The starting design was a nanobody directed at an HTH merR-type domain-containing protein from unclassified Chloroflexota.

Target sequence: MAANYRKRDSLPARMLTVSEVAEVLHVHPNTVRAWSRSGLLKAYRVGYRQDRRFKLQDINEFLISKQM

Starting nanobody: QVQLVESGGGLVQAGGSLRLSCAASGNLLILYEVGWYRQTPGSQRELVATIIINRRAPAGNTNYVDSVKGRFTISGDNAKNTVYLQMSSLKPEDTAVYYCNLEQPSRSGGGLATYWGQGTQVTVSS

Modelled complex:
Amino acid sequence: MAANYRKRDSLPARMLTVSEVAEVLHVHPNTVRAWSRSGLLKAYRVGYRQDRRFKLQDINEFLISKQM
Amino acid sequence: QVQLVESGGGLVQAGGSLRLSCAASGNLLILYEVGWYRQTPGSQRELVATIIINRRAPAGNTNYVDSVKGRFTISGDNAKNTVYLQMSSLKPEDTAVYYCNLEQPSRSGGGLATYWGQGTQVTVSS
């Protein structure tokens, strides 16, 4: 592979589900849903079921702002 | 600018164990994803395991490919900024160059920053 990268490396940033965010932040999924509903943590609705997804970037920014 | 240094590869007999290390340094965010990949000559790099690191809490959200479940364990040590791959019950088909990968959001707000180590050889003999 030239430049030590793949086509997969150019894909959009990984998004996490509500349950994945809850797991990595050690909170209940309902807490994540509440943060999303209140606008504190930006969420994206995706697909036919309109499932919530979260970008690592937005989660990192949320954590920084909450600690500051 | 994140640097990754892999270590722990080597030659081991089938049924044996090795622990690979991936030490990260540089501008790490609070949340980032680390993965172990492996590659044999003539093939694409294959995902082995992933973990999401939270520098303010224990790591979570581990994933494994089916061929290594129950034999390999990915874990993190925030004090050392190091991710491990504990490999047990090794088989000859696990022979490969193992690469550590780190992904985190770009600070410039555009996309994903991706970093690779240079790889460490694991050779499992019969």

Residues are numbered sequentially along each chain, without an antibody numbering scheme. Every structure here, and every rise, fall or lack of change in binding, was computed rather than measured.

The binder's CDR1 lay against a target helix, with Leu29, Ile30 and Leu31 covering target Leu56, Ile59, Asn60 and Leu63, while its Glu33 formed a salt bridge with target Arg14. CDR2 met target Leu16, Val24 and His26 and reached Leu63 and Gln67. Framework Asn61 hydrogen-bonded to target Arg14 and Glu23, and Pro105 in CDR3 rested on target Leu56 and Gln57.

Each candidate carried edits to the binder and was compared with the template, the best design up to that point.

## Candidate 1: Ile30Leu and Ile52Phe

Ile30 had packed against target Leu63 and made a backbone hydrogen bond to Asn60, while Ile52 lay on target Leu16 and Val24. Computed binding went down sharply, and the starting design remained the template. No reliable pose emerged, so neither edit could be singled out.

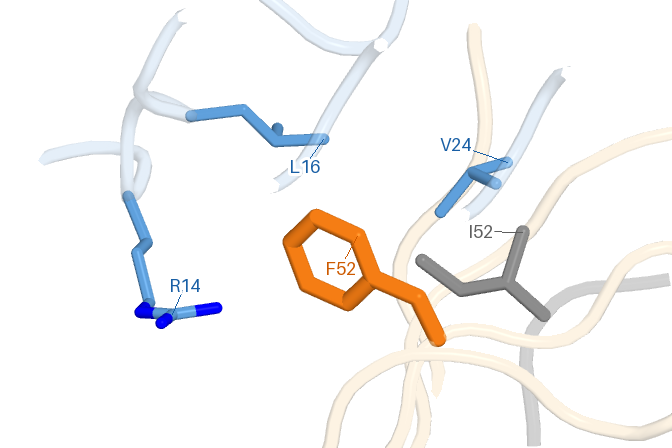
Ile52Phe near target Arg14, Leu16 and Val24, with the old side chain gray, the new one orange and the target's residues blue. Throughout, dashed lines are the polar contacts of just the one model drawn; the discussion ignores those that don't recur across predictions.

## Candidate 2: Pro105Ala

Pro105 had rested on target Leu56 and Gln57. The edit was predicted to diminish binding and was dropped. The complex could not be placed with confidence. Alanine offers less surface and a looser backbone than proline, and either may have mattered.

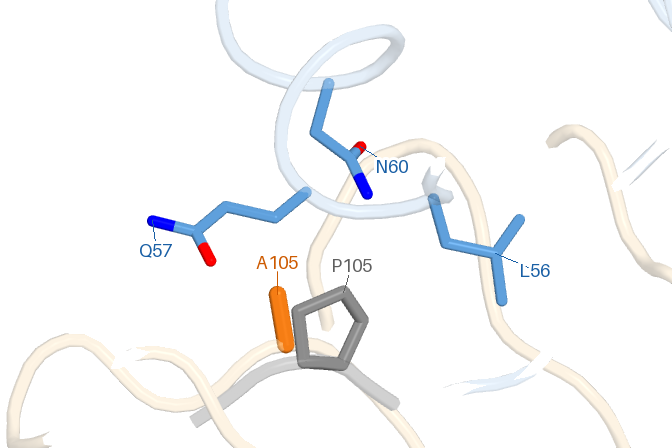
Pro105Ala with target Leu56, Gln57 and Asn60.

## Candidate 3: Leu31Val

Leu31 had packed against target Leu56, Ile59 and Leu63, its backbone bonded to Asn60. Computed binding held about level, and the template stayed. Valine kept that bond and packed on target Val24 in a shifted pose, while binder Asn61 lost its bond to target Arg14. A smaller hydrophobic residue apparently sufficed.

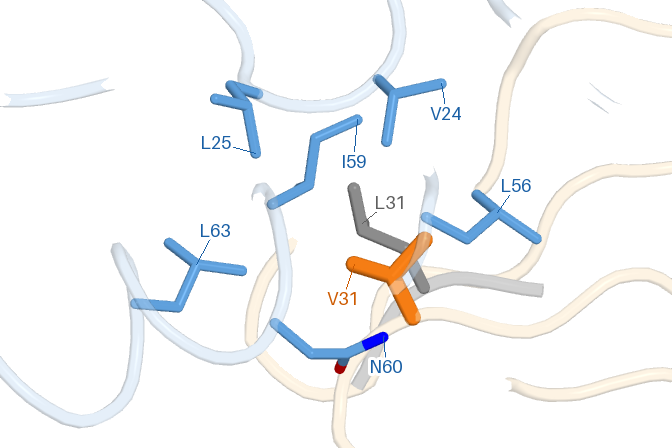
Leu31Val among target Val24, Leu56, Ile59, Asn60 and Leu63.

## Candidate 4: Leu31Lys and Glu103Met

Leu31 had occupied the hydrophobic patch around target Leu56, Ile59 and Leu63, whereas Glu103 in CDR3 had no steady contact. The pair was predicted to diminish binding greatly and was discarded. The pose was uncertain. Burying a lysine's charge in that patch would plausibly be costly, though the methionine may have contributed.

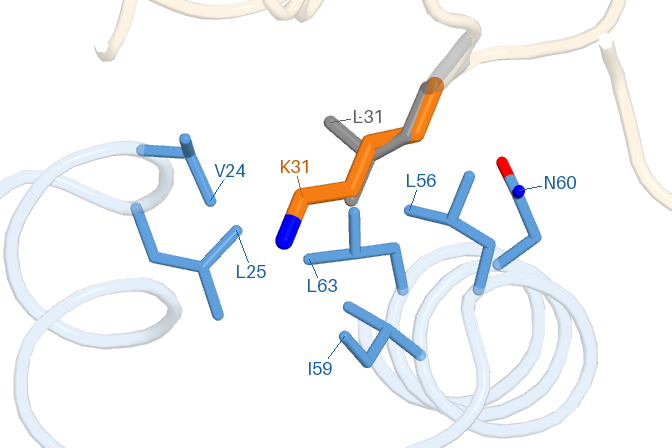
Leu31Lys laid onto the template's pose, near target Val24, Leu56, Ile59 and Leu63.

## Candidate 5: Ile52Leu and Leu112Thr

Ile52 had packed on target Leu16 and Val24, and Leu112 in CDR3 only grazed target Ala13. Computed binding went up, making this the new template.

Leu52 kept the same partners, and Thr112 brushed target Arg14. The pose shifted, bringing binder Arg45, Asn61 and Glu103 against target Tyr5, Glu20 and Arg8, respectively. Asn61 gave up its bond to target Arg14 and its backbone bond to Glu23. Leucine's different branching may have let the binder settle better, but the edits were not separated here.

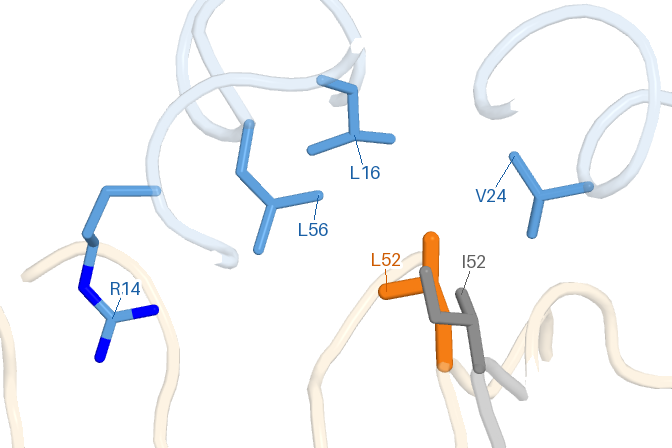
Ile52Leu with target Arg14, Leu16, Val24 and Leu56.

## Candidate 6: Asn54Arg and Glu103Gln

Asn54 had hydrogen-bonded to the backbone of target Val24, and Glu103 by now formed a salt bridge with target Arg8. Together the edits sent computed binding far down, and neither was kept. No dependable pose was found. Arginine may have been too long to reproduce asparagine's bond, and glutamine lacks the charge for a salt bridge.

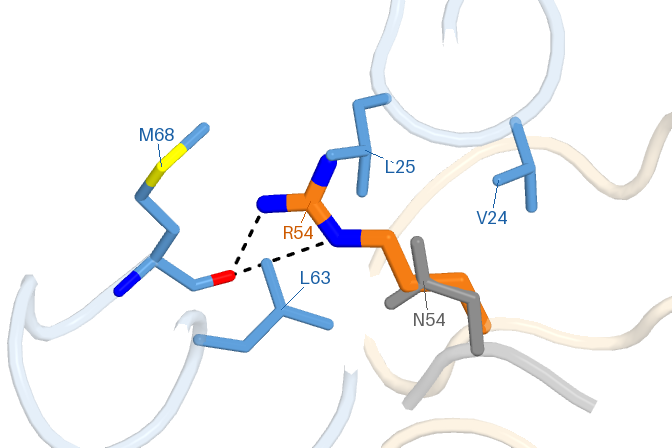
Asn54Arg near target Val24, Leu25, Leu63 and Met68.

## Candidate 7: Asn101Gly and Thr112Ser

These CDR3 residues had lightly touched target Arg8 and Arg14, respectively. Computed binding went down, leaving the template unchanged. Gly101 grazed target Leu11, and Ser112 made no lasting contact. As the pose moved, binder Arg45 left target Tyr5 and binder Glu103 left target Arg8. The smaller side chains perhaps supported the loop less well.

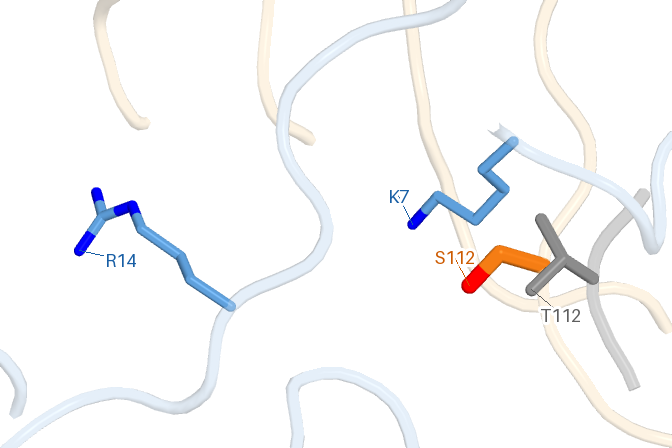
Thr112Ser with target Lys7 and Arg14.

## Candidate 8: Leu31Met and Thr114Asp

In the template, Leu31 touched target Val24, Leu56, Ile59, Asn60 and Leu63, while Thr114 had no steady partner. A large drop in binding was predicted, and the candidate was set aside.

Met31 kept the backbone bond to target Asn60 but no longer packed on it or on Ile59. The pose shifted, binder Arg56 reached target Met68, and Asp114 stayed free. Flexible methionine may have fitted poorly, although an indirect effect of the added charge was also possible.

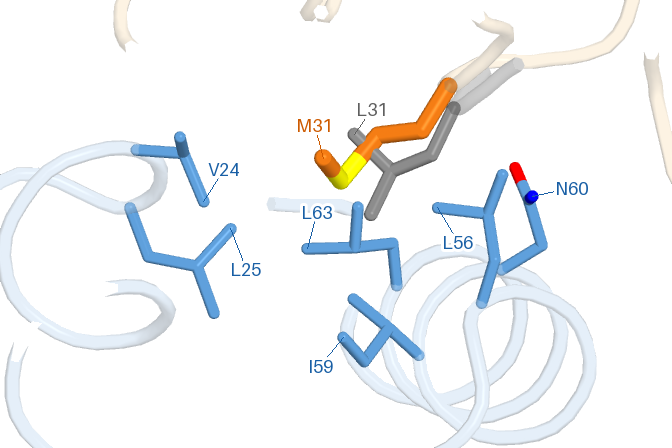
Leu31Met among target Val24, Leu56, Ile59, Asn60 and Leu63.

## Candidate 9: Leu31Val and Glu103Ile

Leu31 had spanned the patch from target Val24 to Leu63, and Glu103 paired with target Arg8. This combination was predicted to boost binding and became the template.

Val31 retained only the backbone bond to target Asn60, Ile103 grazed target Leu56, and binder Arg45 left target Tyr5 in a shifted pose. These sparser contacts did not explain the gain. Leu31Val alone had been neutral on an earlier template, hinting that Ile103 or the combination mattered.

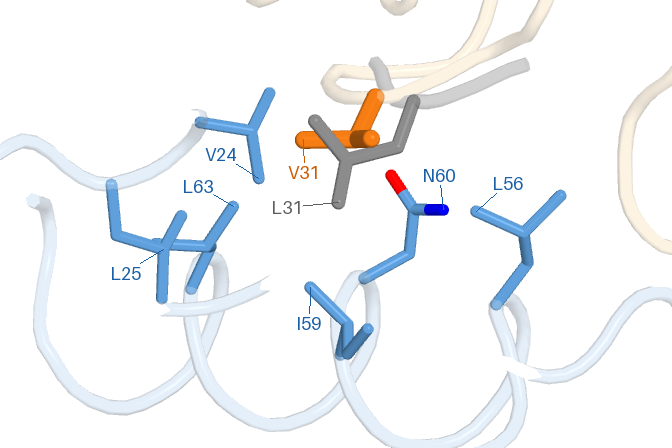
Leu31Val beside target Val24, Leu56, Ile59, Asn60 and Leu63.

## Candidate 10: Ile30Leu

Ile30 had lain against target Leu63, with its backbone bonded to Asn60. The swap lowered computed binding and was not adopted. Leucine kept both contacts, but the pose moved and binder Pro58 lost its packing and hydrogen bond with target His26. Isoleucine's branch next to the backbone may have helped set the binder's angle.

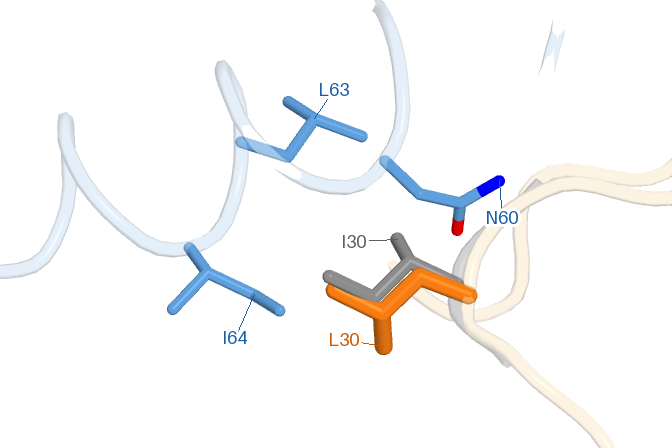
Ile30Leu with target Asn60, Leu63 and Ile64.

## Candidate 11: Leu52Phe

Leu52 had packed on target Leu16 and Val24. Computed binding went down steeply, so leucine stayed. Phenylalanine touched both residues and added target Arg14 and Glu20. The rigid ring probably crowded a site suited to a smaller aliphatic group, despite its wider reach.

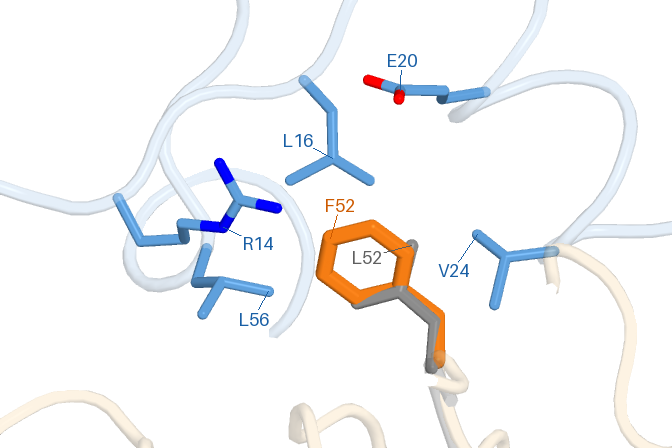
Leu52Phe among target Arg14, Leu16, Glu20, Val24 and Leu56.

## Candidate 12: Pro58Thr and Gly111Leu

Pro58 had packed on target His26 and bonded to it through the backbone, while Gly111 skimmed target Ala13. The edits were predicted to diminish binding and were dropped. In the shifted pose, Thr58 only brushed target His26 and Leu111 grazed target Ser10. Loosening the hold on the histidine was a plausible cause, though not an isolated one.

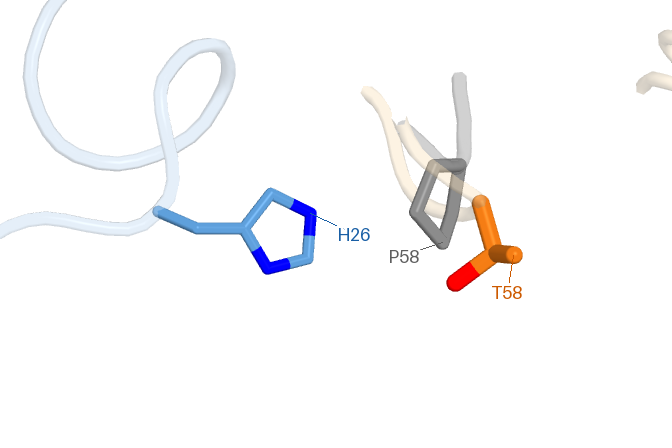
Pro58Thr beside target His26.

## Candidate 13: Leu29Pro

Leu29 had packed against target Asn60. With proline there, computed binding went up, and the candidate became the template. Pro29 made only glancing contact with that asparagine, while binder Leu52 gained packing on target Glu20. Proline may have steadied CDR1 in a shape that suited the target helix.

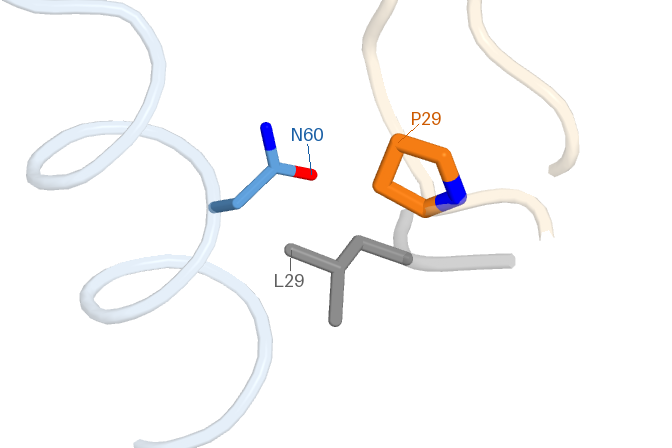
Leu29Pro beside target Asn60.

## Candidate 14: Ala57Thr

Ala57 in CDR2 had just brushed target His26. Computed binding went down, and alanine was retained. Threonine packed on the histidine and hydrogen-bonded to it, and binder Val31 reached target Leu56, but binder Pro58 lost its packing on target His26. The new contact seemed to displace a more useful one.

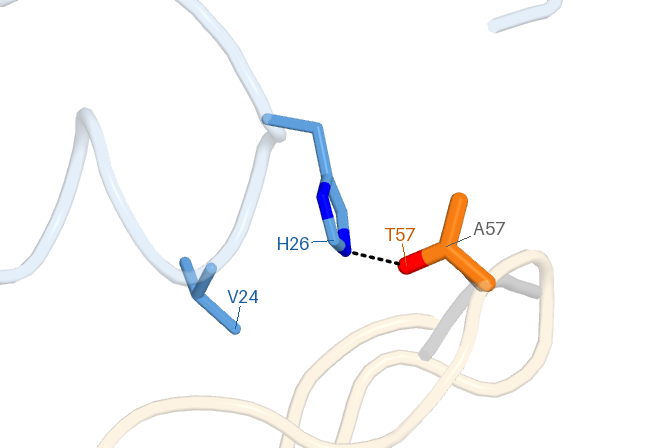
Ala57Thr with target Val24 and His26.

## Candidate 15: Ile30Leu

This edit returned on the template containing Pro29, where Ile30 still met target Asn60 and Leu63. It was predicted to diminish binding severely and was rejected.

Leucine preserved the local contacts, but the pose shifted. Binder Ala57 gained packing on target His26, while binder Leu52 left target Glu20 and binder Pro105 left target Leu56 and Gln57. Again, the shape of residue 30 appeared to influence distant contacts.

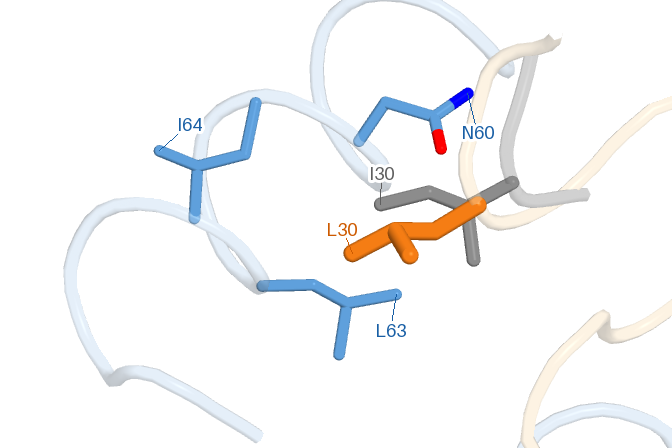
Ile30Leu near target Asn60, Leu63 and Ile64.

## Candidate 16: Leu52Ile

Leu52 had been packing on target Leu16, Glu20 and Val24. Restoring the original isoleucine drove computed binding far down, so the template stood.

Ile52 kept target Leu16 and Val24, but both it and binder Asn61 lacked packing on Glu20. In the shifted pose, Asn61 regained its backbone bond to target Glu23 and binder Ala57 packed on target His26. The result suggested that leucine's shape had contributed to the gain in candidate 5.

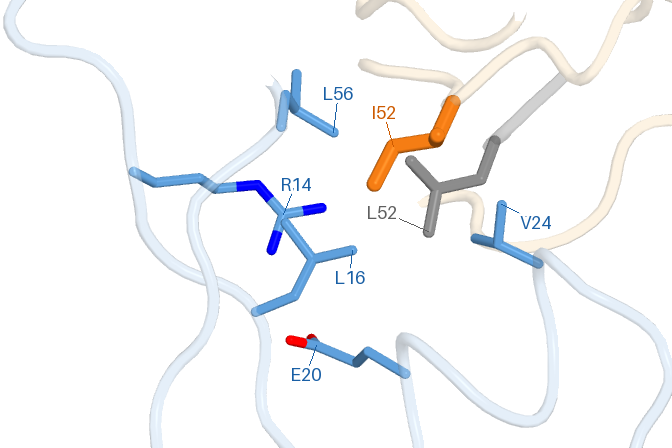
Leu52Ile among target Arg14, Leu16, Glu20, Val24 and Leu56.

## Candidate 17: Ile30Ser and Gly111Asn

Ile30 had held target Asn60 and Leu63, while Gly111 had no steady contact in this template. Computed binding went down heavily, and both edits were discarded. The pose could not be trusted. Small, polar serine would cover target Leu63 poorly, although replacing glycine might also have strained CDR3.

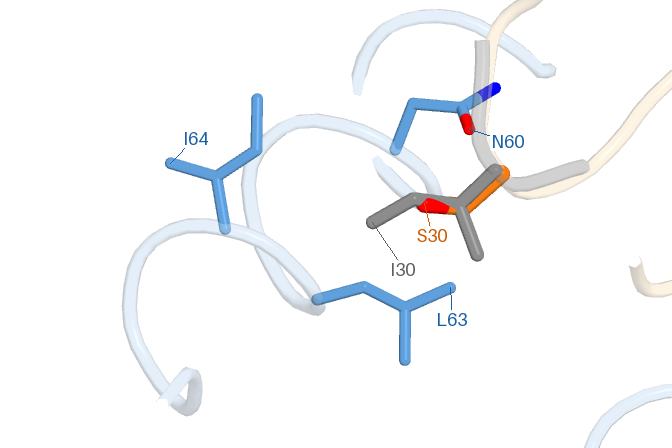
Ile30Ser with target Asn60, Leu63 and Ile64.

## Candidate 18: Pro29Asp and Val31Leu

Pro29 had grazed target Asn60, and Val31 packed on target Val24 with a backbone bond to Asn60. The pair was predicted to diminish binding markedly and was not carried forward.

Asp29 packed on target Asn60, and Leu31 added target Leu56, Ile59 and Leu63. Binder Arg56 bonded to the backbone of target Leu63, while binder Leu52 lost target Glu20. Since leucine at 31 had been tolerated earlier, trading proline for a charged residue was the likelier cause, though this was not isolated.

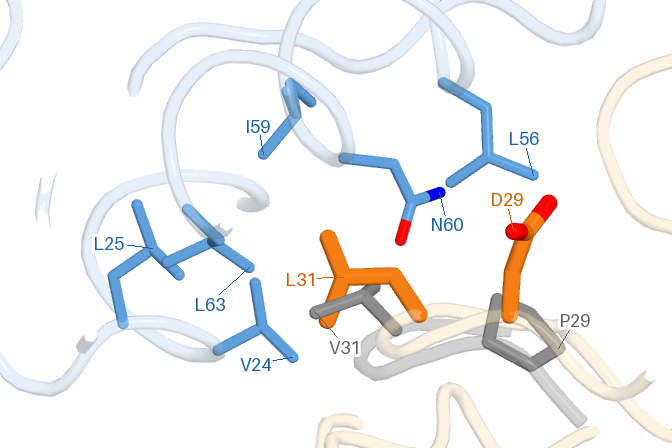
Val31Leu and Pro29Asp near target Val24, Leu56, Ile59, Asn60 and Leu63.

## The resulting design

The best design overall was candidate 13, carrying Leu29Pro, Leu31Val, Ile52Leu, Glu103Ile and Leu112Thr. Its computed binding was far above that of the start, and its interface was predicted with confidence.

Final nanobody: QVQLVESGGGLVQAGGSLRLSCAASGNLPIVYEVGWYRQTPGSQRELVATILINRRAPAGNTNYVDSVKGRFTISGDNAKNTVYLQMSSLKPEDTAVYYCNLIQPSRSGGGTATYWGQGTQVTVSS

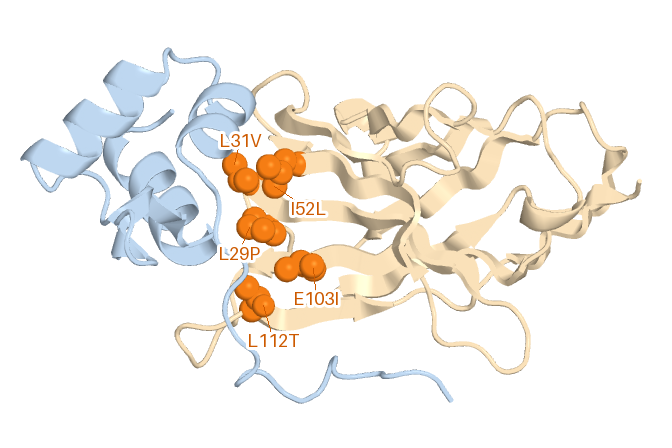
The final complex, with the target pale blue, the binder pale orange and side chains that differ from the start as orange spheres.

## What the predictions favored

Along the target helix bearing Asn60 and Leu63, the predictions favored proline at binder position 29, isoleucine at 30 and a compact hydrophobic residue such as valine at 31. The backbones of 30 and 31 bonded to target Asn60. On target Leu16, Glu20 and Val24, they favored leucine at binder position 52.

Around this core, binder Glu33 paired with target Arg14, Asn54 bonded to the backbone of target Val24, and Asn61 met target Glu20 and Glu23. Binder Pro58 held target His26, with a small alanine preferred next to it, and Arg56 lay on target Met68. In CDR3, Pro105 covered target Leu56 and Gln57, while Ile103 and Thr112 packed on target Arg14, although those last two were never tested alone.

The predictions argued against leucine at binder position 30, isoleucine or phenylalanine at 52, threonine at 57 and alanine at 105. From paired edits only, they also disfavored serine at 30, lysine or methionine at 31, and replacing Asn54 or Pro58. Extra contacts often came with lower computed binding, so side-chain shape and the seating of the whole binder appeared to be the better guides.